Q: The target is protein hir1 from Mirini: MKALTVLLCLAGAVATVNTSSLSSVMASPTESEDPELTEQWSQHKDAIMLRLEENDADLKRQYQEQLEKVKSSSGIEKESAQKKADALKLEIQKSELVISRLKNV

The starting nanobody is: QVQLVESGGGMVQPGGSLRLSCAASGFTFSDYDMSWVRRAPGKGPEWVSYIFSEEDFTLYADSVKGRFTISRDNAKNTLYLQMNSLKPEDTALYYCARYKLTEPGGFYWGQGTQVTVSS

Folding the sequences together gives this model.
């Protein structure tokens, strides 16, 4: 049995709501009405979105570094840097697609 | 019925490795993003890793990047977490989570598997 307590503060008043019967309702496999799960979903989403943006910026930085190596290298080093740049470009394209889908929702 | 069953936890010394598995059933596995979340003693849940259903794209929390690898096998409806170079601070109950970033509906955690890293 899990109880969910919600604290509301209004102009000098405090109310607490307990939902101790959620366990029996949660037997339904498709429910998304549990406020605790929705709150956890939101907190994880925020963390994942932040990390996604940070990862995208880091990929772009790495890509520019490899492009500089292509310009300043020859032979095997140039080929290696070009292969790394091509792989990073693909990863950036994936990252941008994911970010675009999430921002347009 | 949606079910997520984690396994592969246990006790391990610092520097050791473990591989967690999550068997999924009751939904179309390939339609969902999947995630690992952990709860250390006395702390709230911490997001660990995320794998998108599309584009085969993965993300990691800073604390585990370079040491942990998330993967999935859609043919076996199974999610994995390879954990290397384990530290005492990795001690936690690890949950497999079904997820979509665009909607809260369908979010679900399993029962968890315990990982304990100590000498």

A: All structures and outcomes here come from computation, not from experiment.

Q: With each chain numbered sequentially, the first mutant combines F52V and E54Y in CDR2. The binder's Phe52 touches target Val98, and its Glu54 forms a salt bridge with target Arg101. What happens?

A: Predicted binding is weaker, and no reliable pose emerges. Losing the ring, the charge pair or both could be responsible.

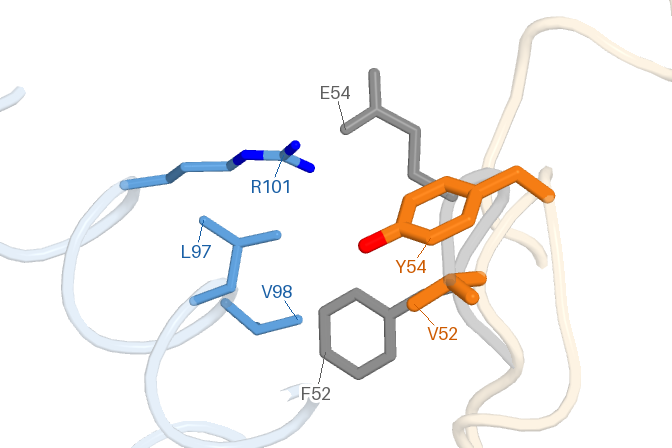
F52V and E54Y on the earlier pose near target Val98 and Arg101, with old side chains gray, new ones orange and target residues blue. In every panel, a dashed line is a polar contact in that particular model; the description keeps to bonds found in a majority of the models.

Q: What about L59Y, where the CDR2 leucine rests against target Leu52 and Asn55?

A: It ranks far worse than the start and cannot be placed with confidence. Tyrosine may be too bulky against this helix.

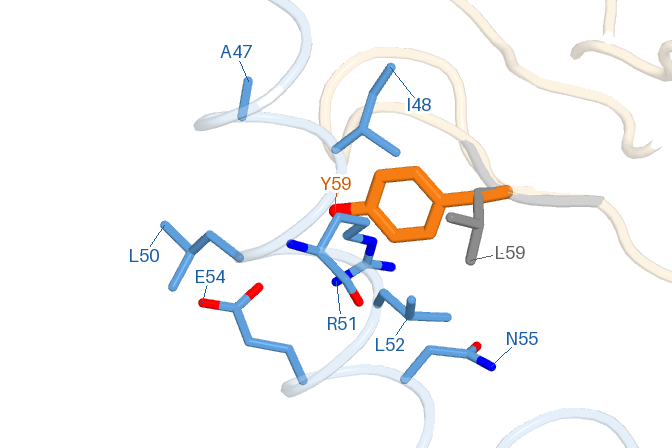
L59Y on the earlier pose, near target Arg51, Leu52 and Asn55.

Q: F57N replaces a CDR2 ring lying against target Leu52 and Ser95. How does it fare?

A: The predicted effect is strongly negative, and the pose is uncertain. A small polar amide probably cannot replace that hydrophobic surface.

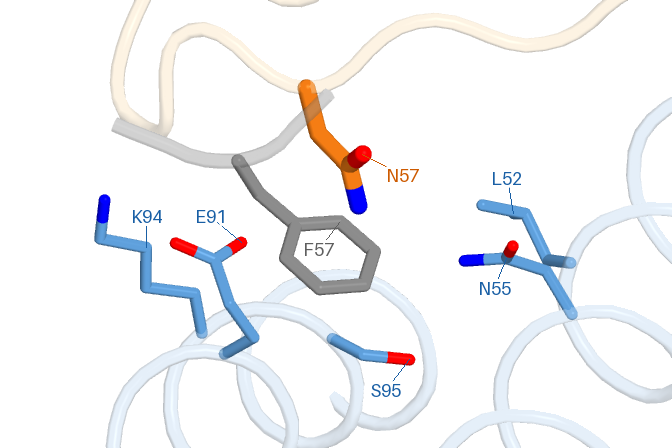
F57N near target Leu52, Lys94 and Ser95.

Q: In CDR3, Glu103 makes a backbone hydrogen bond to target Trp41. What does E103V do?

A: The ranking hardly changes, so the start stays. The pose shifts, valine finds no steady partner, and binder Leu101 and Thr102 lose touch with target Ile48 and Val105, respectively. The contacts don't explain why this costs so little.

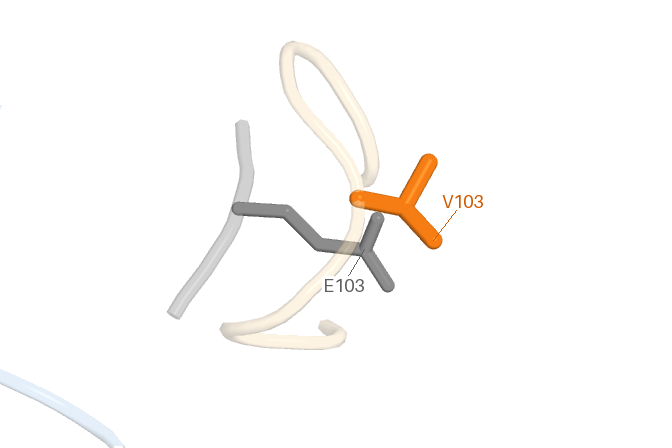
E103V, with the old binder laid onto the new pose.

Q: And E55G, at a CDR2 glutamate touching target Leu97?

A: It is predicted to weaken binding greatly, leaving no dependable pose. Glycine removes the side chain and may make the loop too flexible.

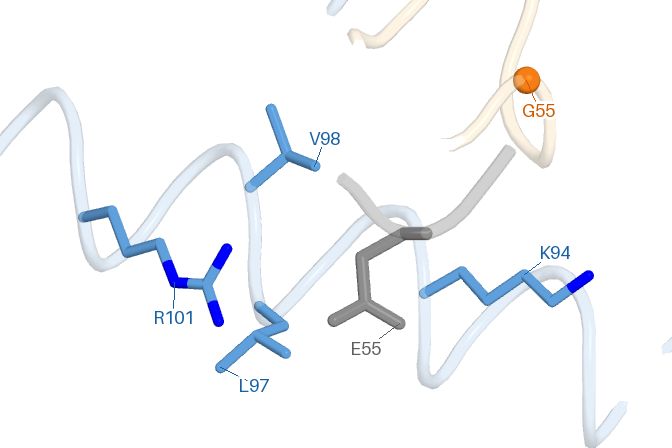
E55G on the earlier pose, near target Leu97, Val98 and Arg101.

Q: What if F57K puts lysine in place of the ring beside target Leu52 and Ser95?

A: That ranks far worse, with no trustworthy placement. Together with F57N, it suggests that this site needs a hydrophobic side chain.

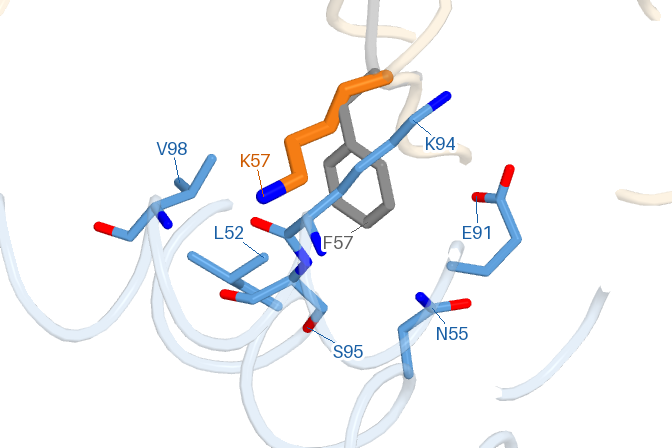
F57K on the earlier pose, near target Leu52, Lys94 and Ser95.

Q: How about E103S, at the position whose backbone bonds to target Trp41?

A: Predicted binding is stronger, making this the best design so far. The pose shifts, but the bond survives. An uncharged polar residue may suit the loop, though the contacts show no clear cause.

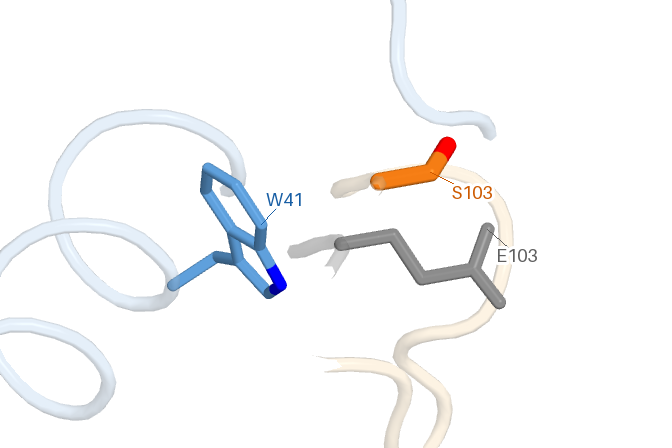
E103S beside target Trp41.

Q: Does S103H, replacing that serine bonded to target Trp41, change anything?

A: The predicted effect is about neutral, and serine stays. Histidine keeps the backbone bond in a shifted pose, so small size seems unnecessary here.

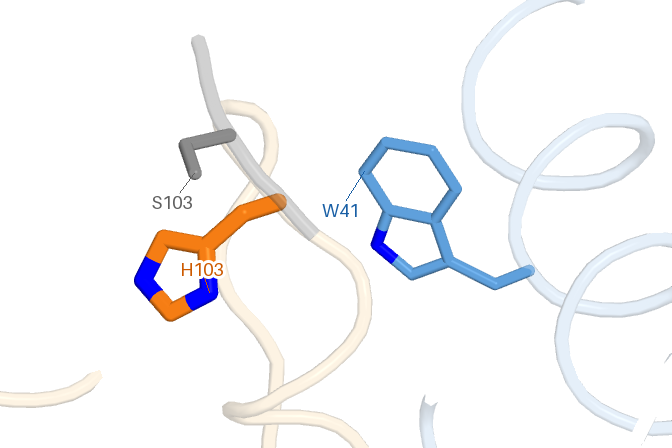
S103H beside target Trp41.

Q: Tyr99 in CDR3 now touches target Trp41, His44, Lys45 and Ile48, hydrogen bonding to Trp41 and the backbones of Trp41 and Lys45. What comes of Y99E?

A: It ranks about level and is not kept. Glutamate touches and hydrogen bonds to target His44. As the pose shifts, binder Asp33 pairs with target Arg101 and binder Leu59 reaches target Arg51, perhaps offsetting the lost ring.

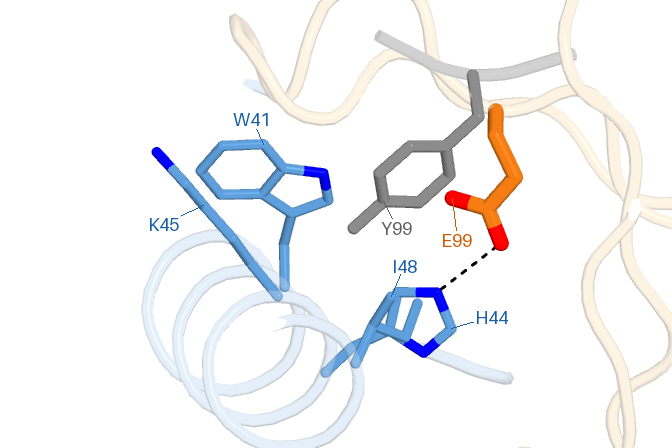
Y99E among target Trp41, His44, Lys45 and Ile48.

Q: And Y99M, replacing the same tyrosine along that target helix?

A: This swap is predicted to stabilize the complex and is carried forward. Methionine touches the same residues without the hydrogen bonds. The pose shifts, bringing binder Pro104 to target Thr38, while binder Leu101 loses its backbone bond to target Lys45. A flexible nonpolar chain may simply fit this patch better.

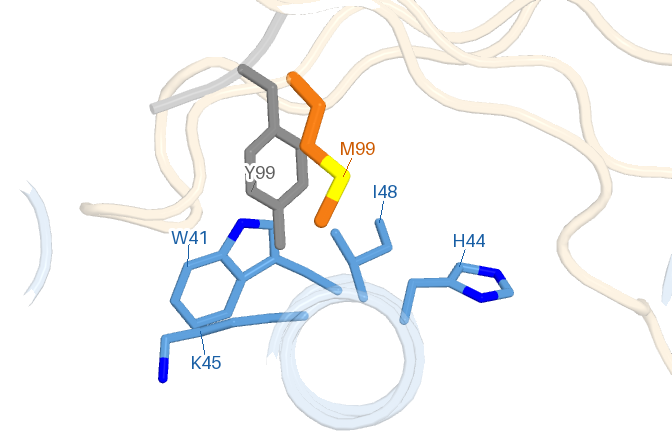
Y99M among target Trp41, His44, Lys45 and Ile48.

Q: Binder Glu55 now touches target Leu97 and Val98 and forms a salt bridge with Arg101. What does E55N do?

A: Predicted binding is essentially unchanged, so glutamate stays. Asparagine instead leans on target Lys94 and bonds to its backbone, suggesting that the charge is dispensable when other contacts replace it.

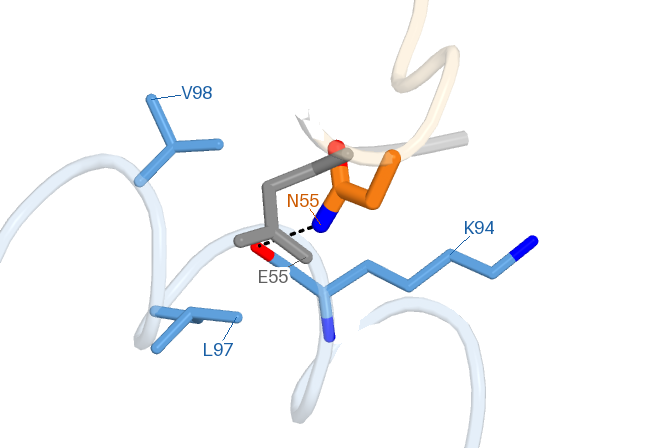
E55N near target Lys94, Leu97 and Val98, with the old binder overlaid.

Q: Suppose F57N comes with P104M. Binder Phe57 touches target Leu52 and Ser95, while Pro104 in CDR3 touches target Thr38 and Trp41.

A: The pair ranks far worse, with an unresolved pose. F57N was very damaging alone and may account for this, leaving the effect of P104M unknown.

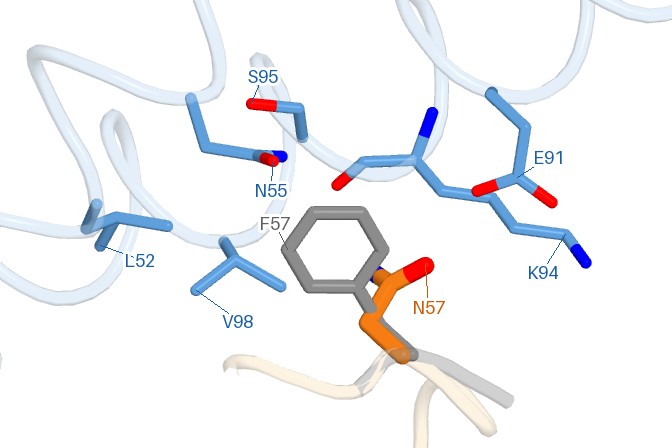
F57N on the earlier pose, near target Leu52 and Ser95.

Q: F52Y adds a hydroxyl to the binder ring that now meets target Leu52 and Val98. What follows?

A: Predicted binding is much weaker. Tyrosine keeps target Val98 and hydrogen bonds to Arg101, but the pose shifts. Binder Glu54 loses its salt bridge to that arginine, and binder Met99 leaves target Trp41 and Lys45. The hydroxyl may compete with a more valuable interaction.

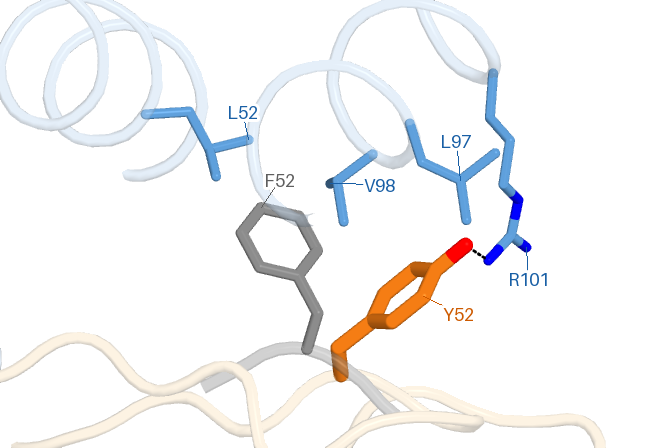
F52Y near target Leu52, Val98 and Arg101.

Q: What about E55I with G106A? Binder Glu55 contacts target Leu97, Val98 and Arg101, while Gly106 in CDR3 has no steady partner.

A: This mutant ranks far better and becomes the best design so far. Isoleucine lies across target Lys94, Leu97, Val98 and Arg101, and alanine grazes target Glu31. Binder Val2 and Phe27 reach target Thr30, and binder Tyr32 bonds to Glu31, although contacts with target Val105 and Thr38 disappear. Broader nonpolar packing and the new hold on the target's loop may both help, but neither swap can be credited alone.

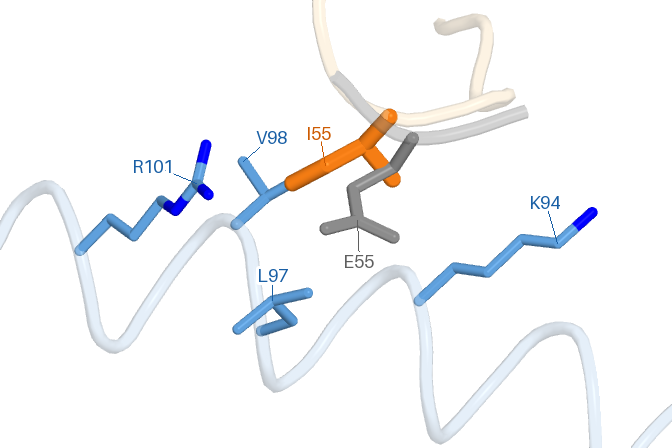
E55I among target Lys94, Leu97, Val98 and Arg101.

Q: Next comes L59W with F107V. Binder Leu59 touches target Ile48, Arg51, Leu52 and Asn55, and Phe107 in CDR3 touches target Leu37, Gln40, Trp41 and His44. The result?

A: The pair is predicted to destabilize the complex. The binder sits differently, with tryptophan against target His44 and Ile48 and valine bonded backbone to backbone with target Ser32. Enlarging one anchor while shrinking another probably spoils the fit.

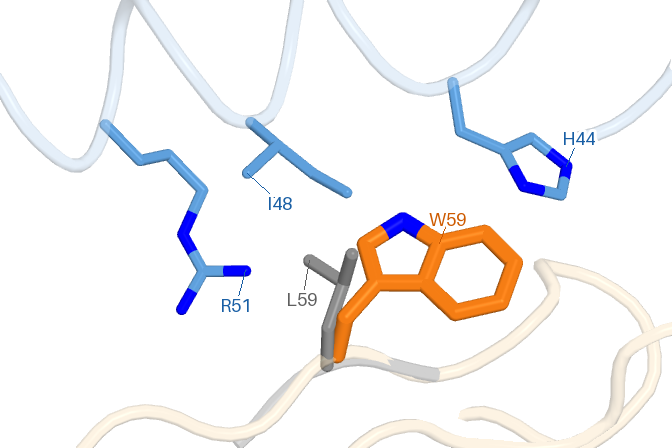
L59W near target His44, Ile48 and Arg51, with the old binder overlaid.

Q: And Y50V with Y108H? Tyr50 in CDR2 touches target Ile48, while Tyr108 in CDR3 makes no lasting contact.

A: The predicted effect is negative. Valine only brushes Ile48, and histidine finds no steady partner. Binder Met99 loses target His44, and both it and binder Leu101 lose target Lys45. Tyr50 may support that packing, though the swaps cannot be separated.

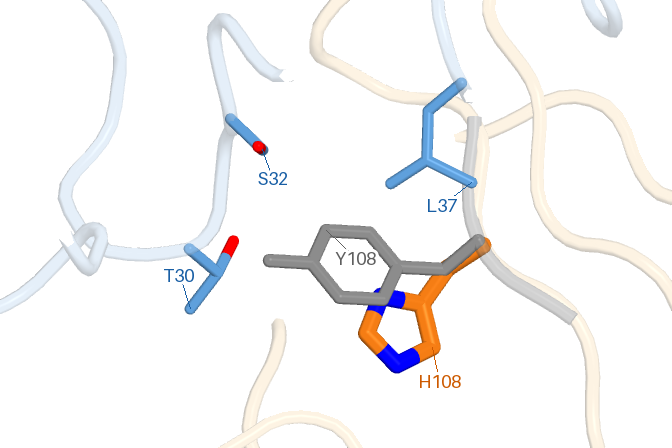
Y108H near target Thr30, Ser32 and Leu37.

Q: How do L59I and F107L fare, replacing the leucine by target Ile48 and Arg51 and the ring by target Trp41 and His44?

A: They rank worse. Isoleucine loses Ile48 and leucine loses His44. Binder Trp109 gains a hydrogen bond to target Gln40, but binder Val2, Phe27 and Tyr32 release the target's loop. Shape seems to matter beyond hydrophobicity at one or both sites.

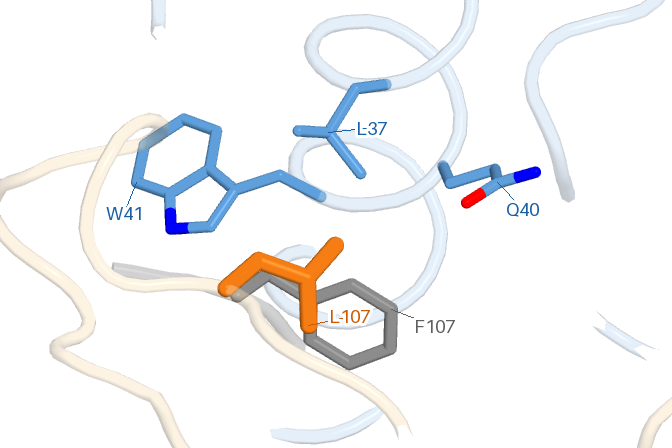
F107L near target Leu37, Gln40 and Trp41, with the old binder overlaid.

Q: Arg98 in CDR3 hydrogen bonds to the side chain and backbone of target Thr30. What does R98Y do?

A: It is predicted to weaken binding sharply. Tyrosine meets target Pro29 in a shifted pose. Binder Thr102 regains target Val105, but binder Val2, Phe27 and Tyr32 lose their loop contacts. Arginine's bonds probably help hold that loop in place.

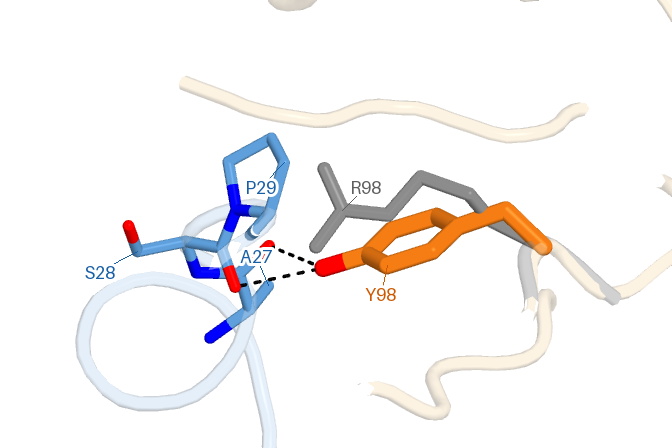
R98Y near target Ser28 and Pro29, with the old binder overlaid.

Q: What about P104L, where the binder's proline rests on target Trp41?

A: Predicted binding is weaker. Leucine keeps Trp41 and adds target Thr38, yet binder Val2, Phe27 and Tyr32 again leave the target's loop. Proline's rigidity may shape CDR3 in a way that supports those contacts.

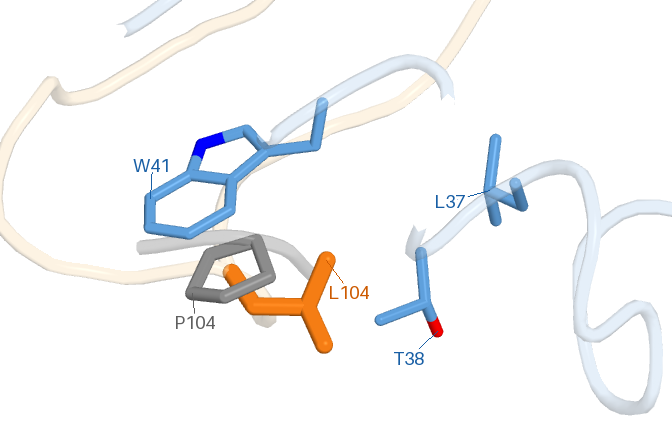
P104L near target Leu37, Thr38 and Trp41.

Q: Which design is best overall?

A: The one carrying E55I, Y99M, E103S and G106A, which ranks far better than the start and has a confidently predicted interface. Its sequence is: QVQLVESGGGMVQPGGSLRLSCAASGFTFSDYDMSWVRRAPGKGPEWVSYIFSEIDFTLYADSVKGRFTISRDNAKNTLYLQMNSLKPEDTALYYCARMKLTSPGAFYWGQGTQVTVSS

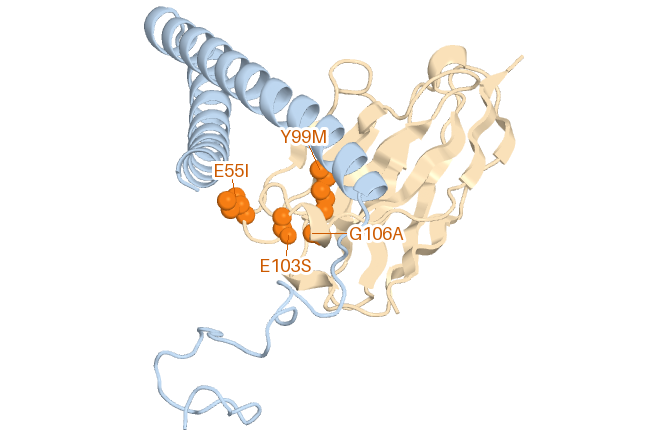
The final complex, with the target pale blue, the binder pale orange and the changed side chains as orange spheres.

Q: So what does this target want from a binder?

A: The predictions favor closely fitted hydrophobic side chains against its helices. In CDR2, that means Phe52, Ile55 and Phe57 around target Val98, with Tyr50 and Leu59 by target Ile48. In CDR3, it means flexible Met99, rigid Pro104 and aromatic Phe107 around target Trp41, plus an uncharged polar residue at 103. The preferences for Tyr50, Ile55 and Phe107 rest on paired swaps and are less certain.

Polar contacts complete the modelled interface: binder Glu54 pairs with target Arg101, while binder Arg98 and Tyr32 hold the target's loop at Thr30 and Glu31. On the binder, the predictions disfavor polar residues at 57, glycine at 55, tyrosine at 52 or 98, leucine at 104 and large rings at 59. A new local contact is often a poor trade when it disturbs established ones elsewhere.